# A nanobody against an Imm33-like domain, side chain by side chain

The surface covered by our binder was a patch of strands and flanking loops on an Imm33-like domain-containing protein from Clostridium. The binder was a nanobody of 122 residues.

Here is the target: MWVQLEQGILLNKLNLDGEMISFQDKIICTKGVLELDNIYLERNKQHEKGDSGWYIGPVDESIANNELEAYYAYQLIKIRPSIIQTLALPSGYMAIFNKDKVVAILDDNDIDI

And here is the starting binder: QVQLAESGGGLVQAGGSLRLSCAASGRTSSLRVMGWFRQAPGKERDFVAGIHWRLGTLYYADSVKGRFTITRDNYKNTLYLQMDSLKPEDTAVYYCKGEDHRGLTTTRINVWGQGTLVTVSS

The two are predicted to dock like this:
Amino acid sequence: MWVQLEQGILLNKLNLDGEMISFQDKIICTKGVLELDNIYLERNKQHEKGDSGWYIGPVDESIANNELEAYYAYQLIKIRPSIIQTLALPSGYMAIFNKDKVVAILDDNDIDI
Amino acid sequence: QVQLAESGGGLVQAGGSLRLSCAASGRTSSLRVMGWFRQAPGKERDFVAGIHWRLGTLYYADSVKGRFTITRDNYKNTLYLQMDSLKPEDTAVYYCKGEDHRGLTTTRINVWGQGTLVTVSS
Repeated sequence: MWVQLEQGILLNKLNLDGEMISFQDKIICTKGVLELDNIYLERNKQHEKGDSGWYIGPVDESIANNELEAYYAYQLIKIRPSIIQTLALPSGYMAIFNKDKVVAILDDNDIDI
Repeated sequence: QVQLAESGGGLVQAGGSLRLSCAASGRTSSLRVMGWFRQAPGKERDFVAGIHWRLGTLYYADSVKGRFTITRDNYKNTLYLQMDSLKPEDTAVYYCKGEDHRGLTTTRINVWGQGTLVTVSS
């Protein structure tokens, strides 16, 4: 619904077919990353059922916590809804945020699109 | 699996320079963050410098900012640490670390090299 609309807008802008996730798929985050302004999302090229493939880390890895946390995708809607638009990007893609704004998207060849 | 091999350590006088290399082999496409750590005798392993492999973002410990430079060579899958203005307190075994993440683990997956000794004499 509104999630698919947000994802569809970005995918259409980029002329991409999406790779949908279930809201019950898990996303792995550096502990505390969802409170940071400058974060990146990276989707593993290979991931199993129940794993969205998404990892969220701080752009400044020098401040990264050693611990990781798992969230269901539906939990992130409440915590940081702005990332939802990027979650249907294909495997291997990366998105970089400043606060709630997407500032860069890299394809699976690390090309800024 | 990923294997890391450091080289370039040695003995140098204070004020001198060394360049460390860390060659990565195997499944290097799974590496997300790489970096350098060091361990002086009797102390814990401390962060020195790191790089997000895909983003190219660089990170430095305060104690080495302005003196050390981390770089990468994507074609050789090699990480470098240029160490200038070396001090006796930089004496340590220097380790290369690679981090990847696959699956749903909530623990970081770390790969370490064997270490290379750097000795800075006064």

Residues are numbered sequentially along each chain, without an antibody numbering scheme. Every structure and every effect on binding came from computation, with nothing measured. We compared each design with the best so far, which I will call the working design.

## 1. R54N and R108P

Following R54N and R108P, the target was predicted to be bound far worse than by the starting design. In CDR2, R54 had formed salt bridges with target E42 and D110; in CDR3, R108 had hydrogen-bonded to target T30 and the backbone of N65 and N66. Asparagine and proline lack arginine's reach and charge, but this design could not be placed reliably, so its contacts were unknown. We stayed with the start.

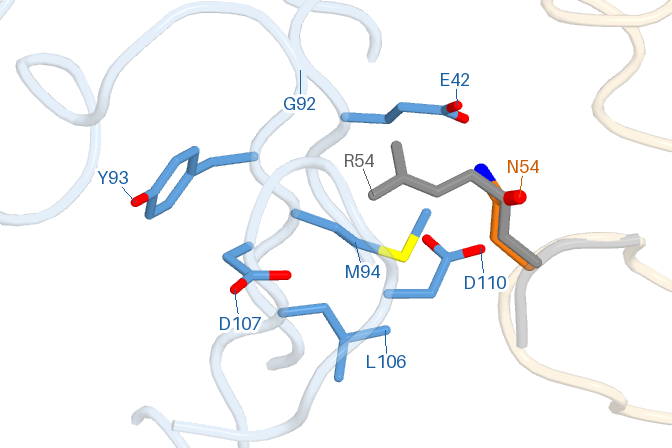
R54N laid onto the earlier pose, with the old side chain gray, the new one orange, and target residues including E42, M94 and D110 blue. The close-ups each come from a single predicted structure, whose polar contacts are dashed; the text goes by what most predictions agree on, which may be fewer bonds.

## 2. Y59N and R108K

Predicted binding after Y59N and R108K was stronger. In CDR2, the smaller N59 gave up tyrosine's hydrogen bonds to the target backbone at V59 and E61 and only grazed that loop. K108 exchanged arginine's hydrogen bonds for one to target Y55 and a salt bridge with target E61. The charge pairing may have outweighed the losses, though neither replacement was tested alone. Both entered the working design.

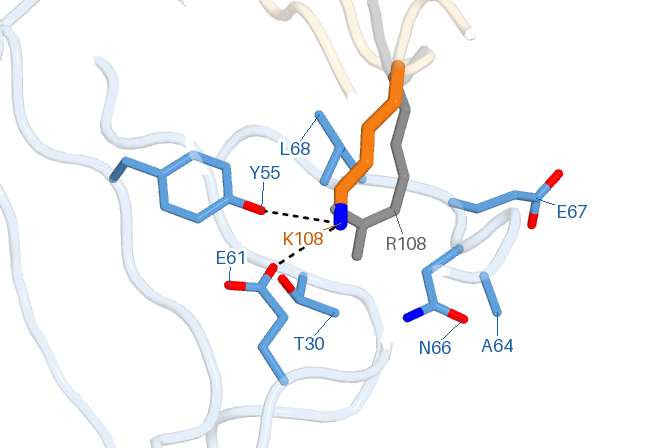
R108K with target T30, Y55, E61 and L68.

## 3. V33L and H101K

The computed verdict on V33L and H101K was improved binding. In CDR1, L33 lay against target E61 and I63, as valine had. In CDR3, H101 had rested on target I28 and L68, whereas K101 formed a salt bridge with target E42 and bonded through its backbone to target N44. Binder R32 lost its own bonds to those partners, so this was partly a handover, while framework F47 gained packing on target A64. We carried both replacements forward.

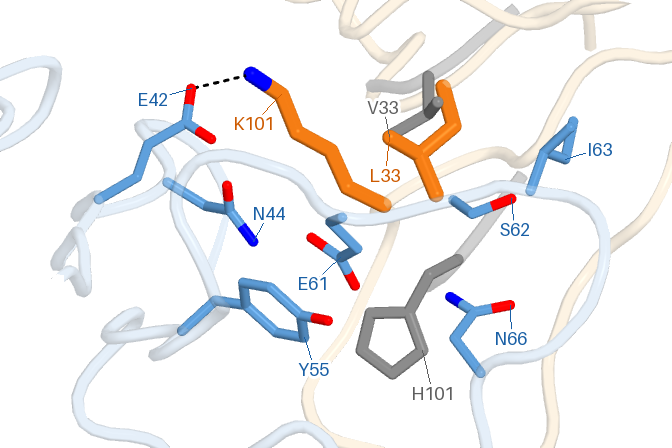
H101K and V33L with target E42, N44, E61 and I63.

## 4. G103A, L104I and T106M

Against the working design, G103A, L104I and T106M likely lost on binding, by prediction. Within CDR3, position 103 stayed marginal, I104 traded leucine's packing and backbone hydrogen bond at target D51 for contact with target E48, and M106 kept target E69 and A70 but left L68. The loop may have fitted less closely, and we kept none of these.

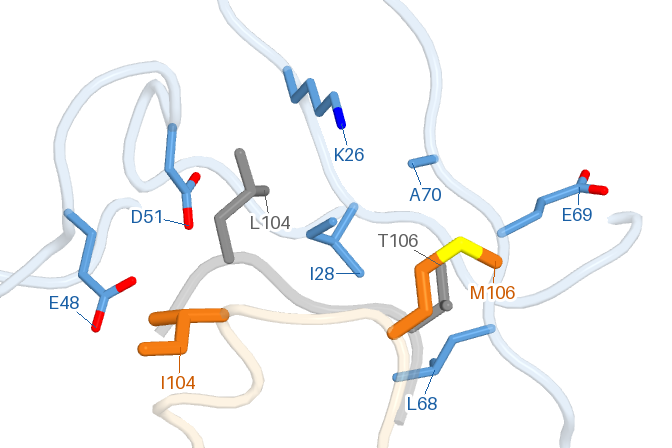
T106M and L104I with target E48, D51, L68 and E69.

## 5. R32M and R54T

With R32M and R54T, the binder's modelled hold on the target loosened greatly. R32, in CDR1, had leaned on target Y55, and R54 had bridged target E42 and D110. No dependable pose emerged, so I can only suggest that removing positive charge suited this acidic surface poorly. The working design stood.

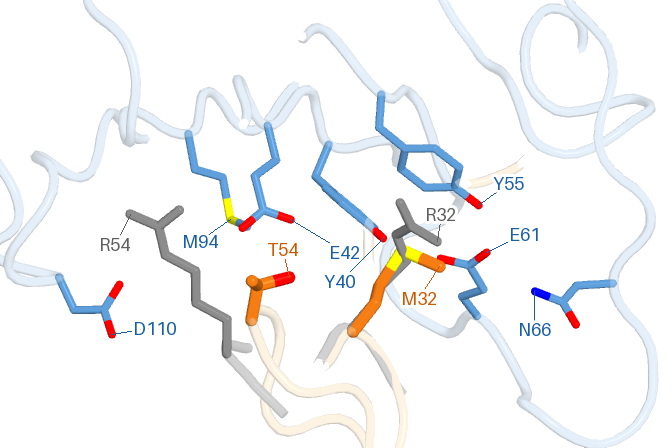
R54T and R32M laid onto the earlier pose, with target E42, Y55 and D110.

## 6. R27G and K101R

Following R27G and K101R, the target was expected to be bound about as well as by the working design. Glycine dropped a CDR1 hydrogen bond to target Q46. R101 moved its salt bridge from target E42 to E61 and hydrogen-bonded to target Y40 and Y55, while binder R32 took over E42. Gains and losses apparently balanced, and neither replacement was adopted.

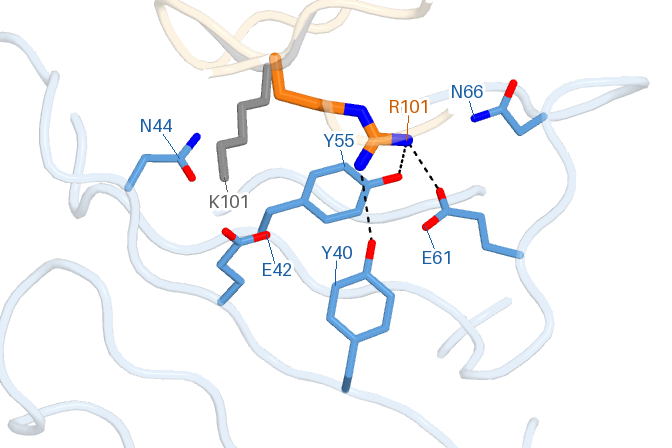
K101R with target Y40, E42, Y55 and E61.

## 7. R54Y and L104N

Computed binding after R54Y and L104N was far weaker. Tyrosine could not supply the charge that R54 had offered target E42 and D110, a plausible cause. But L104 had also contacted target D51, and without a trustworthy pose we could not see what either new residue did. We discarded both.

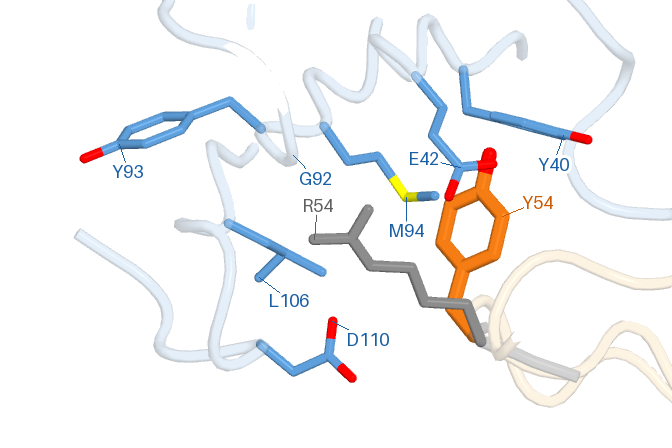
R54Y laid onto the earlier pose, with target E42, M94 and D110.

## 8. W53L, R102S and K108R

The predicted verdict on W53L, R102S and K108R was improved binding. Positions 53 and 102 made no lasting target contact before or after. Like lysine, the restored R108 reached target N66 and L68, but it added a hydrogen bond to T30 and packing on N65. Elsewhere, binder K97 gained a bond to the backbone of target I63.

Notice that arginine left position 108 in one improvement and returned in another. Its broad hydrogen-bonding head may have suited the altered setting, or the accompanying replacements may have mattered more. All three joined the working design.

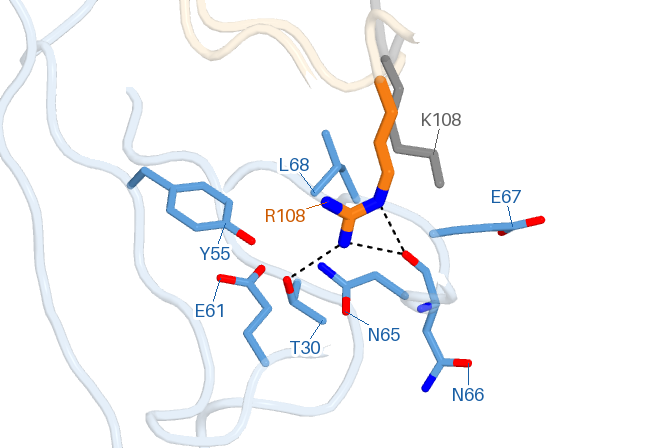
K108R with target T30, N65, N66 and L68.

## 9. H52M, R54M and L104N

Against the working design, H52M, R54M and L104N lost heavily on predicted binding. In CDR2, M52 still touched target Y40 but lacked histidine's hydrogen bond, and M54 still touched target M94 and D110 but lacked the salt bridges. Position 104 moved from target G53 to Q46, and the whole pose shifted. Nonpolar contact seemed a poor substitute for polar pairing, and we set this design aside.

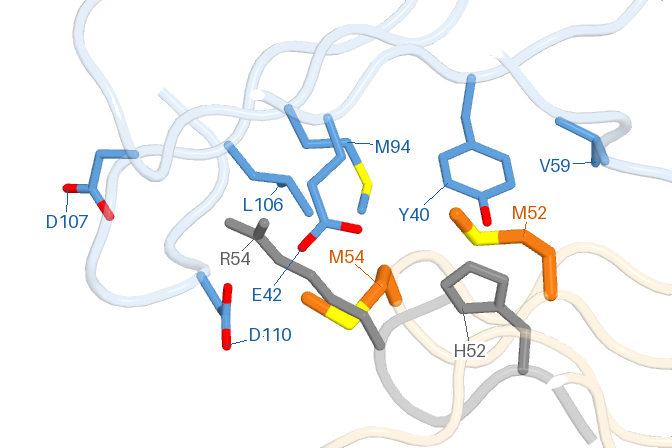
R54M and H52M with target Y40, E42, M94 and D110.

## 10. L33S, K97R and L104V

With L33S, K97R and L104V, the computed hold loosened sharply. L33 and K97 had both pressed on target I63, yet neither S33 nor R97 kept a steady target contact. Serine was probably too small, and preserving the charge at 97 did not preserve its backbone bond. V104 moved from target G53 to I28 and D51. Nothing was carried forward.

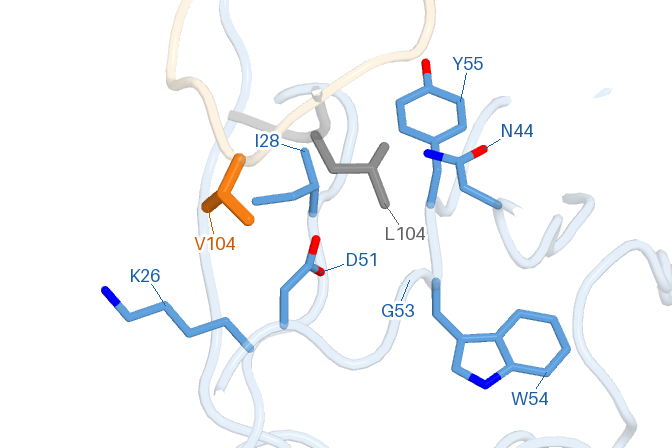
L104V with target I28, D51 and G53.

## 11. L33H and H52L

Following L33H and H52L, the target was predicted to be bound worse than by the working design. H33 left target I63 and bonded to the backbone of target P58, while L52 lost the hydrogen bond to target Y40. As the pose shifted, framework F37 and F47 also came away from I63, perhaps costing more than the new bond repaid. We kept neither replacement.

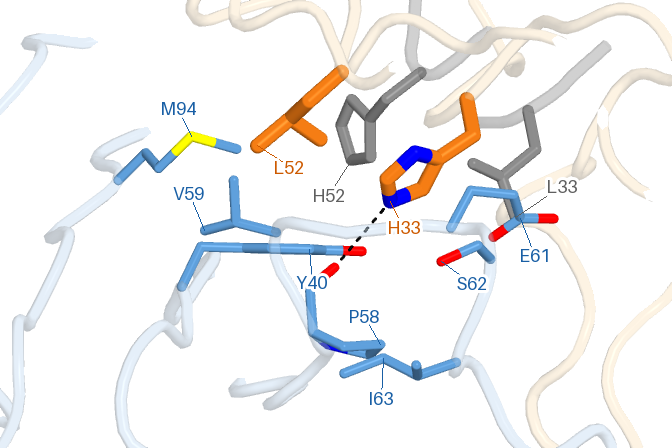
L33H and H52L with target Y40, P58, E61 and I63.

## 12. L33M, N59G and K97N

Modelled binding after L33M, N59G and K97N was much weaker. M33 only brushed target E61 and A64, G59 lost a hydrogen bond to the backbone of target D60, and N97 no longer held target I63. All three replacements faced the same target loop, so their effects may have compounded. The working design was unchanged.

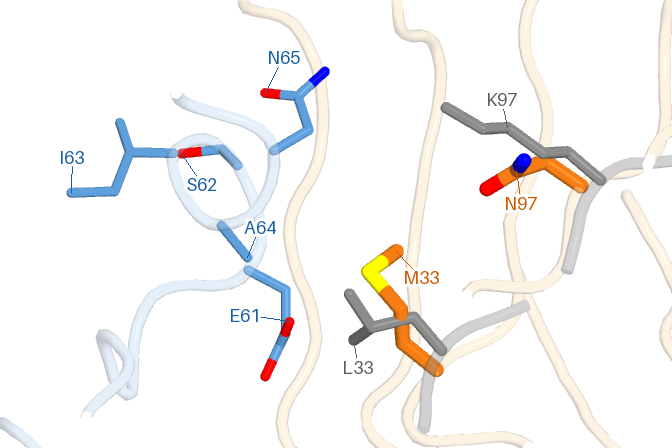
L33M and K97N with target E61, I63 and A64.

## 13. L33Y and L104V

The computed verdict on L33Y and L104V was greatly reduced binding. Y33 kept target E61 but lost I63, V104 moved from target G53 to D51, and binder F47 and N59 lost contacts with target A64 and D60, respectively. The aromatic ring may have fitted poorly, though these modest changes did not fully explain so large a drop. Both were rejected.

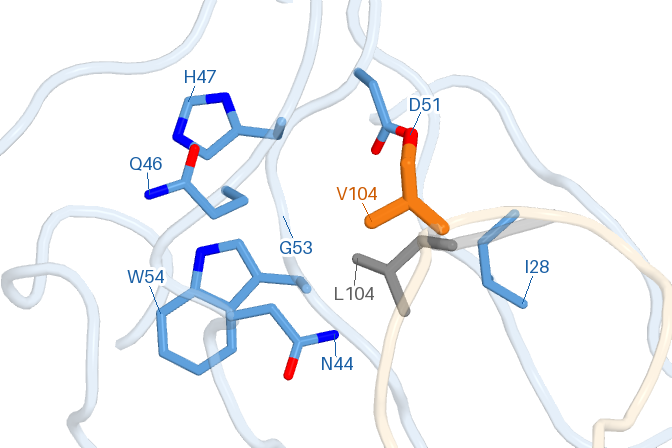
L104V with target D51, G53 and W54.

## 14. R54I and T107L

Against the working design, R54I and T107L were expected to lose on binding. I54 retained packing on target M94 and D110 but gave up the salt bridges and the bonds to the target backbone at G92 and D107. L107 lost only a glancing contact with target L68, which made position 54 the likelier cause. We adopted neither.

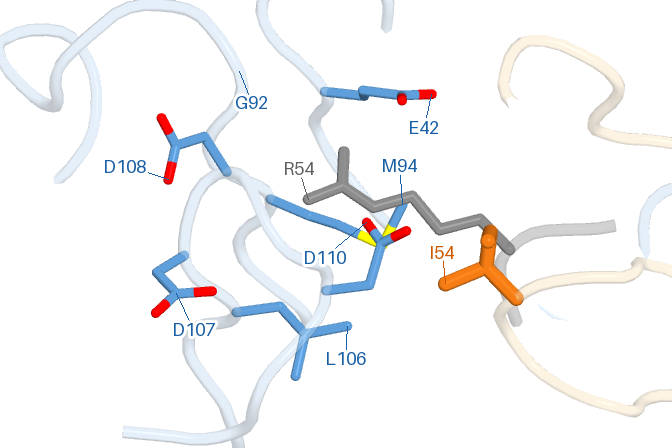
R54I with target E42, G92, M94, D107 and D110.

## 15. R32T, R54W and T105N

With R32T, R54W and T105N, the predicted hold became far looser. T105 had merely skimmed target I28 and L68, whereas R32 had rested on target Y55 and R54 had paired with target E42 and D110. Losing the arginines was the more plausible problem, but no reliable pose was available to check. The working design remained.

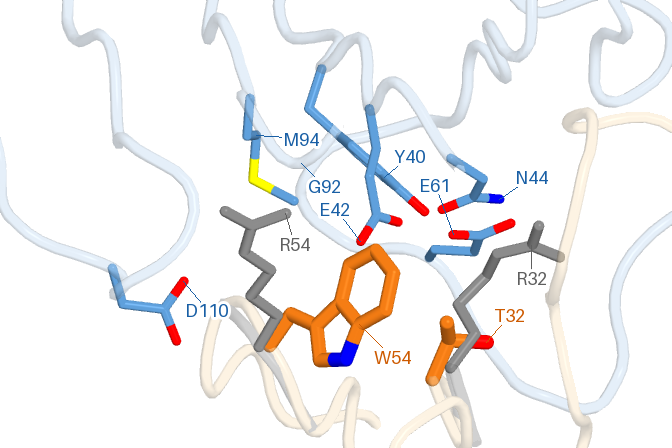
R54W and R32T laid onto the earlier pose, with target Y40, E42, M94 and D110.

## 16. R32F and K97Y

Predicted binding after R32F and K97Y was far weaker. F32 only grazed target Y55, where arginine had packed, and Y97 touched target I63 without lysine's bond to its backbone. Rigid, neutral rings may have been poor stand-ins for long, flexible, charged side chains. Neither was retained.

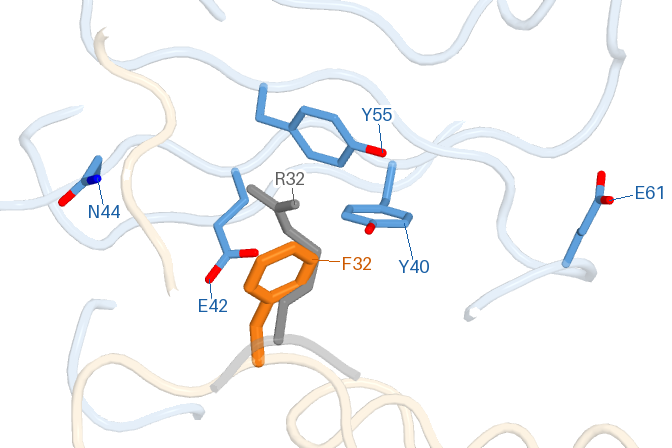
R32F with target Y40, E42 and Y55.

## What this target wants from a binder

Design 8 was the best overall, with far better predicted binding than the start and a confidently modelled interface. It carried V33L, W53L, Y59N, H101K and R102S, with position 108 back at arginine.

Here is its sequence: QVQLAESGGGLVQAGGSLRLSCAASGRTSSLRLMGWFRQAPGKERDFVAGIHLRLGTLNYADSVKGRFTITRDNYKNTLYLQMDSLKPEDTAVYYCKGEDKSGLTTTRINVWGQGTLVTVSS

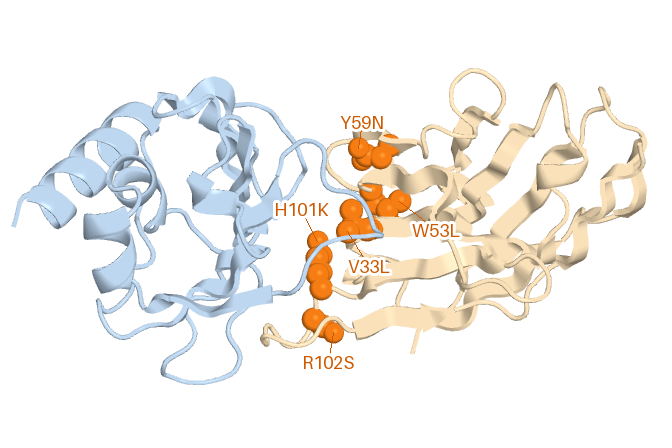
The final complex, with the target pale blue, the binder pale orange, and side chains that differ from the start as orange spheres.

Because replacements always came in groups, the lessons for single positions are inferences. The predictions most consistently favored arginine at binder position 54, pairing with target E42 and D110 and bonding to the nearby backbone. Beside it, they favored a hydrogen-bonding H52 against target Y40, while the unvaried L55 covered target Y40, V59, M94 and I96.

Around target I63, they favored a medium-sized aliphatic L33 and a backbone-bonding K97, supported by framework F37 and F47. They also favored keeping R32 against target Y55. Position 101 appeared to accept lysine or arginine, each finding a target glutamate, and either could serve at 108, where arginine finally reached target T30 and N66.

What the predictions disfavored were designs that neutralized R54, replaced R32 or K97, exchanged L33 for serine, methionine or a ring, or pulled the framework away from target I63 and A64.